# A nanobody against a macadamia MATH domain protein

The surface covered by this nanobody was mostly β-strand, rich in aromatic side chains and edged by loops carrying charged residues. It belonged to the MATH domain and coiled-coil domain-containing protein At3g58410-like from Macadamia integrifolia, and the sequence used may represent just one domain.

Target: MTAGAISCNHIWKIEKFSELVKEFHSSEVFTAGDHKWRVNIWPKGNREEKGKSLSLFLELNDLTTLLPGRGVYVEAQLRVVDQVNGKHVERKFTVWFNDSIKTWGWGNFLSLNSLINQSKGYLVKDVCIIEAHLQLIGAIEKLGQKLE

Starting nanobody: QVQLVESGGGVVQTGDSLMLSCTVSGHTSNLYEMGWFRQTPRKQREFVAAIIVKDEVRIYGNSVKGRFTVSRDNAKNMVYLRMNSLKPEDTAVYFCAVQILRPIGPDEYELTRYWGQGTQVTVSS

A model of the two together, with the target as the first chain:
Amino acid sequence: MTAGAISCNHIWKIEKFSELVKEFHSSEVFTAGDHKWRVNIWPKGNREEKGKSLSLFLELNDLTTLLPGRGVYVEAQLRVVDQVNGKHVERKFTVWFNDSIKTWGWGNFLSLNSLINQSKGYLVKDVCIIEAHLQLIGAIEKLGQKLE
Amino acid sequence: QVQLVESGGGVVQTGDSLMLSCTVSGHTSNLYEMGWFRQTPRKQREFVAAIIVKDEVRIYGNSVKGRFTVSRDNAKNMVYLRMNSLKPEDTAVYFCAVQILRPIGPDEYELTRYWGQGTQVTVSS
Repeated sequence: MTAGAISCNHIWKIEKFSELVKEFHSSEVFTAGDHKWRVNIWPKGNREEKGKSLSLFLELNDLTTLLPGRGVYVEAQLRVVDQVNGKHVERKFTVWFNDSIKTWGWGNFLSLNSLINQSKGYLVKDVCIIEAHLQLIGAIEKLGQKLE
Repeated sequence: QVQLVESGGGVVQTGDSLMLSCTVSGHTSNLYEMGWFRQTPRKQREFVAAIIVKDEVRIYGNSVKGRFTVSRDNAKNMVYLRMNSLKPEDTAVYFCAVQILRPIGPDEYELTRYWGQGTQVTVSS
């Protein structure tokens, strides 16, 4: 085990993308640091984005409820891979995941018009490739009590 | 519209201390995070320290933990970075940064990050 920065690159290859019938699908659970994670996809959009965009969210999928004041500070990049030209759709965030905020992402990650445009390379032979790049900056405990 | 103004940068010697401050003004409802990043010309922007406002959690990058302290003044919307035991490797442009949590629909939220212009800190050997 290497002492240093904790980082993870998870690749989710979704075959037969057009045959996905559920409103949302989840990747296999993966480990980064001492935590379990997965990526959730809405191939045709969630909520207000239904019929407009592909939605994509990172989820902290630990089975144990986090104690108040505990969490994981994560810099993450979610990516839909351009398999042809390398012009990926990428979105980056830095979030303190905790018992109140267990998912983060975008309902409007990638428009459906762009997704199905064969010249853009997001679907090749009905395969969509999702990447999640996580860098755990630290799991930080609360620093003492404040008067107030 | 959020404005961030840093102050306190300068040239110091190895082992010295320095305090940076940042005033955050404008539409600051739902401040999520107040903090500091730094950048040298040859490296990507590096996380230094932050406060998660609602949780009152302080987070530090590994290279500064134990030497730097982040704090804030809620009444004045100010965030501070006290830098002790400075090293030449701490030489960088230091950016104040905040994230603001904005509702974008029922039970949907977005974080938007705003940056200051940066203040130079130079630590001489």

All structures and binding outcomes here were predicted in silico, and none was measured. Residues are numbered sequentially along each chain, without an antibody numbering scheme.

In the starting model, the binder's CDR1 and CDR2 gathered around target Y73 and W96, while CDR3 reached target T94, W104 and the loop holding R47. Each variant was compared with its parent, the best design up to that point.

## R113A

R113A, in CDR3, was predicted to diminish binding. The arginine had only grazed target Y73 and T94, and the alanine made no lasting contact. New contacts appeared elsewhere, including a salt bridge from binder R102 to target E48, so the contacts did not readily explain the decline. The starting design remained the parent.

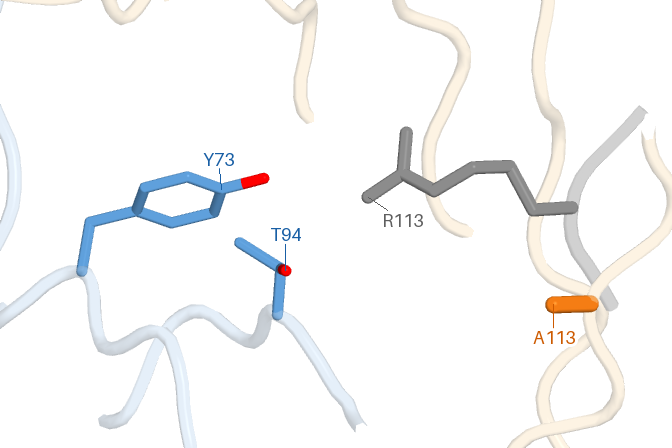
R113A beside target Y73 and T94, with the old side chain in gray, the new one in orange and target residues in blue. Each close-up shows one of several predicted models, with close polar atoms joined by dashes; the text goes by what most predictions agree on, which may be fewer bonds.

## L101E/E108Q

With the CDR3 pair L101E/E108Q, the modelled interaction got stronger. Binder E108 had rested against target R47, but close to the like charge of target E48. Glutamine, similar in size but neutral, formed a hydrogen bond with E48 instead. At binder position 101, leucine had lain against target W104, which the glutamate hardly reached, and the binder also shifted on the target.

Relief of charge repulsion was a plausible source of the gain, although this variant alone could not separate the mutations. Both were carried into the new parent.

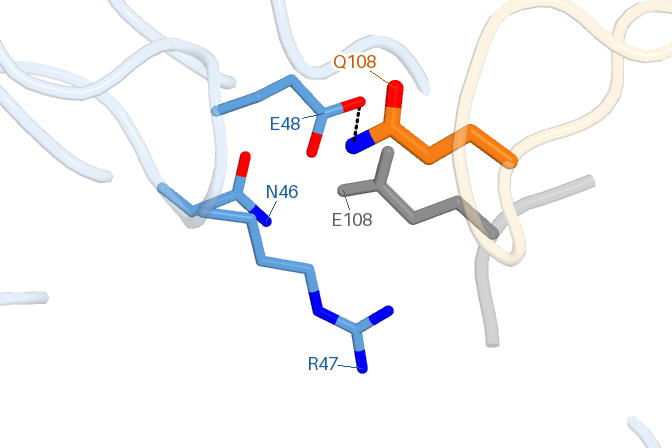
E108Q with target N46, R47 and E48.

## Q108E

The reversion Q108E ranked lower than the parent. The hydrogen bond to target E48 disappeared and the two carboxylates were neighbors again. A hydrogen bond from the restored glutamate to the backbone of target G107 evidently did not compensate, nor did a new contact between binder Y60 and target E141.

This variant isolated position 108 and supported the inference that a neutral amide suited the vicinity of target E48 better than an acid. Q108 was retained.

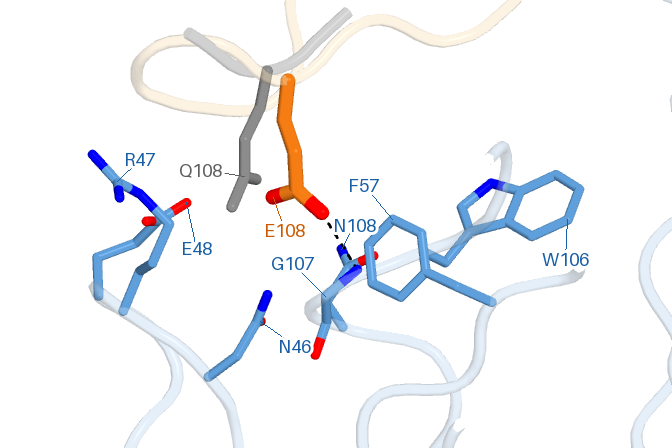
Q108E among target N46, R47, E48, F57, W106 and G107.

## L111P

L111P, also in CDR3, came out ahead in the prediction. Leucine had touched only target W104, whereas proline nestled against F93, W104, G105 and W106. Proline's compact ring can lie close to aromatic side chains and restricts the backbone, so it may have both fitted this patch and steadied the loop.

The binder settled into a different position. Binder Y32 met target W104, binder I104 met target F57, and binder E101 formed a salt bridge with target K102, while binder R113 lost a hydrogen bond to target T94. This variant became the parent.

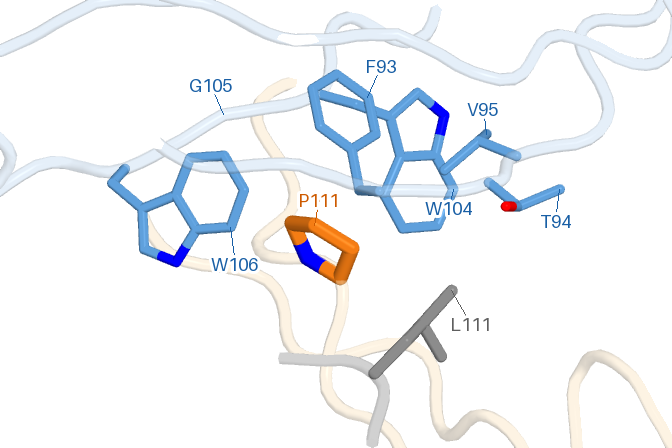
L111P against target F93, T94, V95, W104, G105 and W106.

## E56K/I59W

The modelled interaction got much weaker with E56K/I59W in CDR2. Binder position 56 only skimmed the target's C-terminal tail with either side chain. Binder I59 had sat against target Y73 and W96. Tryptophan kept W96 but left Y73, reaching toward target G69, R70 and I140 through K142.

The binder moved, and its D55 lost hydrogen bonds to target W96 and N98. The indole may have been too bulky for the space isoleucine filled, though the charge reversal at 56 could also have contributed. Neither mutation was kept.

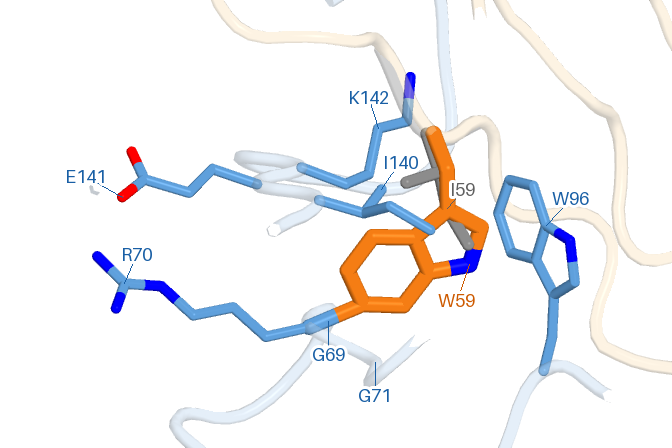
I59W near target G69, R70, W96 and I140 through K142, with the old binder laid onto the new pose.

## P111W

P111W ranked far below the parent. Tryptophan touched target I101 and W104 but gave up the proline's contacts with F93, G105 and W106. Elsewhere in CDR3, binder E101 lost its salt bridge, P106 left target R47 and D107 left target I101. A larger ring did not mean a better fit, perhaps because the loop depended on the shape of proline. The parent was unchanged.

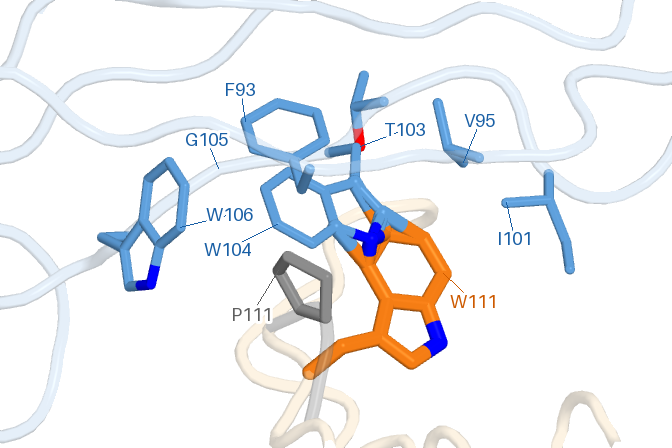
P111W with target F93, V95, I101 and T103 through W106.

## P111M

P111M was predicted to diminish binding sharply. Although methionine is flexible and often adapts to hydrophobic sites, it retained only target W104 from the proline's patch. The binder shifted and regained the hydrogen bond from its R113 to target T94, but lost the one from its D55 to target W96, along with the E101 salt bridge. Hydrophobicity alone seemed insufficient here, and proline stayed.

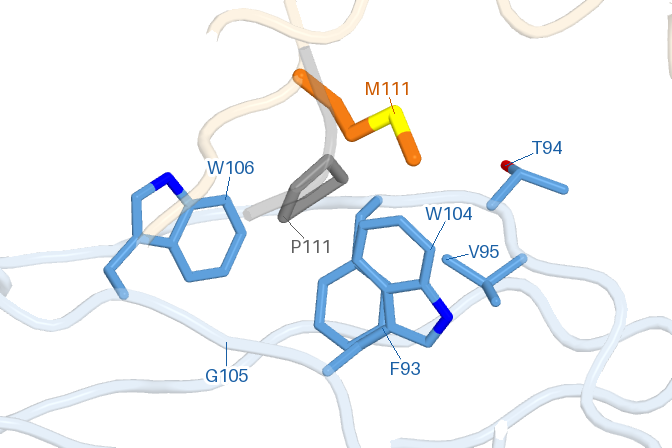
P111M beside target F93 through V95 and W104 through W106.

## D107N/Y109D

The CDR3 pair D107N/Y109D came out far behind in the prediction. In the parent, binder D107 and Y109 had made main-chain hydrogen bonds with target T103, and Y109 also with G105, much as neighboring β-strands do. D107 had also touched target I101, and the tyrosine had leaned on target K102 and W104.

That arrangement vanished as the binder moved. Its N107 merely brushed target N46, R47 and F57, and its D109 ended up near the like charge of target E48. Lost backbone pairing, the missing ring and repulsion were all plausible causes, and the blame could not be divided between the mutations. Both were discarded.

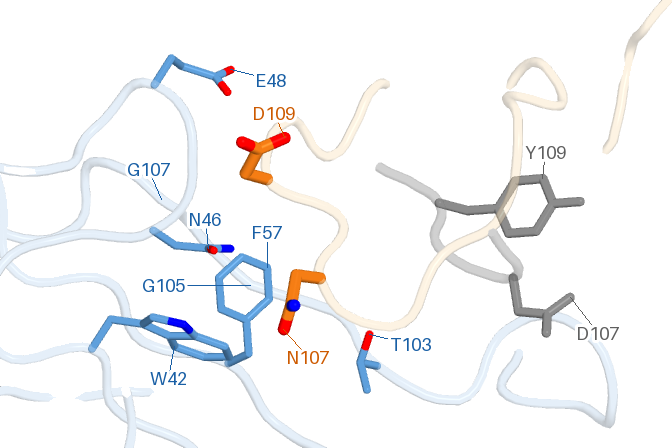
D107N/Y109D near target W42, N46, E48, F57, T103, G105 and G107, with the old binder laid onto the new pose.

## I104A/P111I

With I104A/P111I, the modelled interaction became far weaker. Binder I104 had touched target F57, which alanine no longer reached. Isoleucine at 111 contacted only target W104, and binder D107 lost a backbone hydrogen bond to target T103. The result resembled the other proline replacements, so the cost of shortening position 104 remained unknown. The parent stood.

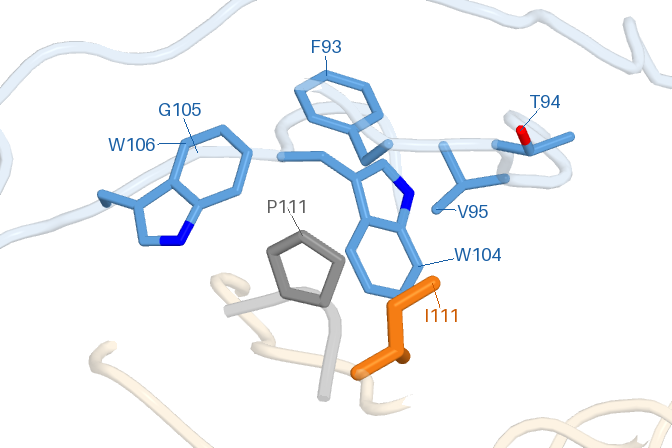
P111I with target F93 through V95 and W104 through W106.

## P111A

P111A ranked much lower. Alanine, too, kept only target W104, and the binder lost contacts from its E101 and Y109 to target K102 and from its D107 to target I101. Since a small side chain fared poorly just as large ones had, excess bulk could not be the common explanation. The proline's ring shape and backbone constraint were likelier reasons, and it was retained.

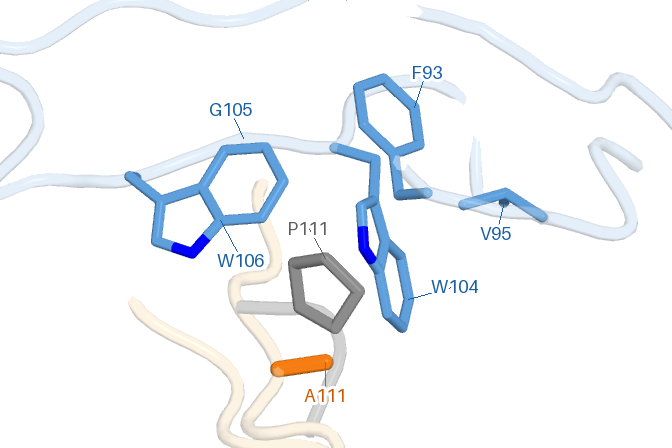
P111A beside target F93, V95 and W104 through W106.

## E101L

E101L, which restored the starting residue, was predicted to boost binding greatly. Glutamate had formed a salt bridge with target K102, whereas leucine lay against target I101 and W104. Binder Y32 and Y109 also closed onto target I101. Binder D107 traded some of its contacts for a hydrogen bond to the backbone of target K102.

A salt bridge often gains little at a protein surface, because both charges must give up water. Completing a hydrophobic cluster was apparently worth more, which suggested that L101E had been a passenger alongside E108Q. This variant became the parent.

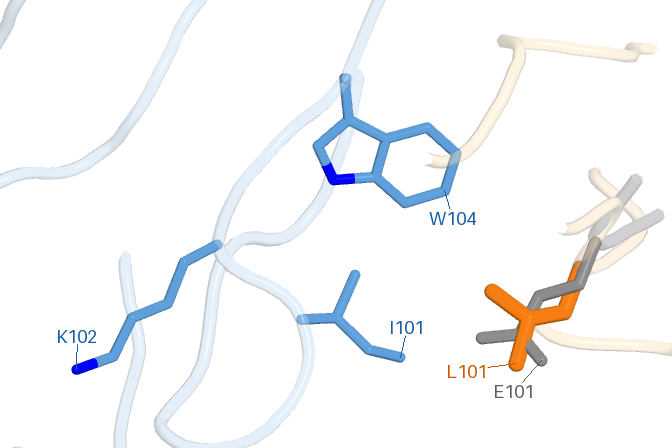
E101L with target I101, K102 and W104.

## P111L

On this new parent, P111L fell far behind in the prediction. Proline had contacted target F93, V95, W104, G105 and W106, and leucine reached only W104. The binder shifted, and its Y32 lost ring contacts with target W96, I101 and W104. The preference for proline thus held with either glutamate or leucine at binder position 101, and the reversion was dropped.

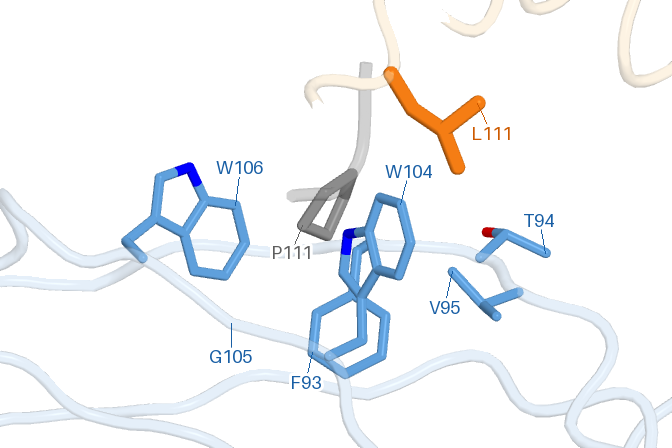
P111L against target F93 through V95 and W104 through W106.

## Y32D/P106L

Y32D/P106L made the modelled interaction much weaker. Binder Y32, in CDR1, had hydrogen-bonded to the backbone of target W96 while its ring touched W96, I101 and W104. The short, charged aspartate kept only a faint contact with W104. In CDR3, leucine at 106 loosened the proline's contact with target R47, and binder Q99 lost its hydrogen bond to the backbone of target T94.

Removing an aromatic ring from the hydrophobic cluster seemed the likelier cause, though neither mutation was isolated. The parent was kept.

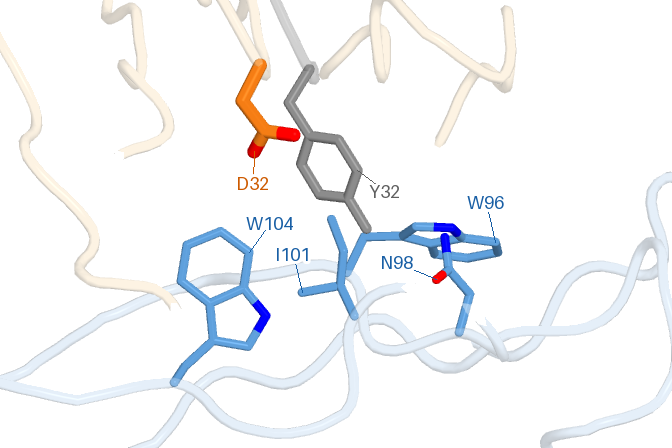
Y32D among target W96, N98, I101 and W104.

## P106S

P106S left predicted binding about the same. Serine gave up the contact with target R47, and binder D107 lost its hydrogen bond to the backbone of target K102, while binder D55 gained a contact with target G69. Unlike P111, this proline appeared dispensable. That pointed further toward Y32D in the previous variant, although tolerating serine did not prove that leucine was harmless. With no gain, the parent stayed.

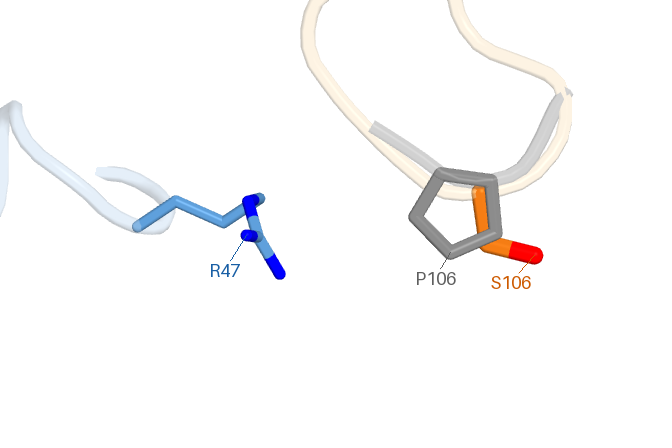
P106S beside target R47.

## E33I/I52S

E33I/I52S ranked lower than the parent. In CDR1, isoleucine at 33 touched target Y73 and W96 but could not reproduce the glutamate's hydrogen bond to Y73. In CDR2, serine at 52 still contacted target W96, with less nonpolar surface to offer. Binder D55 lost its hydrogen bonds to target W96 and N98, and binder E56 lost its backbone pairing with target L143. Either mutation might have loosened this polar network, and neither was kept.

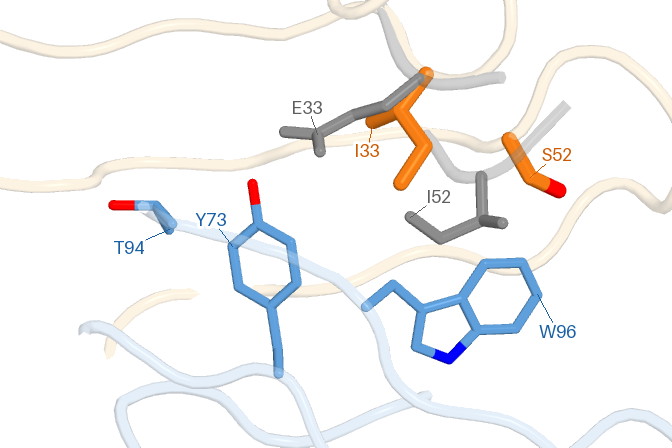
E33I/I52S with target Y73, T94 and W96.

## The final design

The best design was the one produced by E101L. It differed from the start only by E108Q/L111P, ranked far higher, and had a confidently predicted interface.

Final nanobody: QVQLVESGGGVVQTGDSLMLSCTVSGHTSNLYEMGWFRQTPRKQREFVAAIIVKDEVRIYGNSVKGRFTVSRDNAKNMVYLRMNSLKPEDTAVYFCAVQILRPIGPDQYEPTRYWGQGTQVTVSS

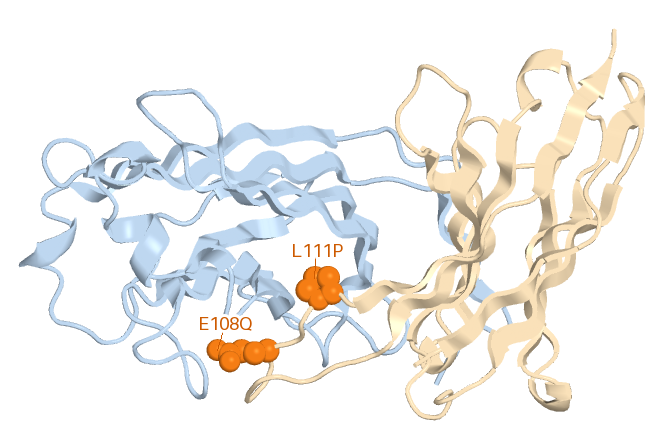
The whole final complex, with the target in pale blue, the binder in pale orange and side chains that differ from the start as orange spheres.

## What the predictions favor

The clearest preferences lay around target W104. The predictions favored proline at binder position 111, against target F93, V95 and W104 through W106, and leucine over glutamate at 101, beside target I101 and W104. At 108, near target N46 and E48, they preferred glutamine to glutamate. Arginine at 113, which hydrogen-bonded to the backbone of target T94 in the final model, was preferred to alanine, while 106 tolerated serine.

Paired mutations gave less certain support for the binder's aromatic Y32 and Y109, and for the D107 and Y109 backbone contacts along target T103 to G105. The same caution applied to keeping binder E33 as a hydrogen-bond partner for target Y73, and isoleucines at 52 and 59 against target W96. The predictions argued against replacing binder P111 or placing an acid near target E48 or in the hydrophobic cluster, and more tentatively against a bulky ring at binder position 59.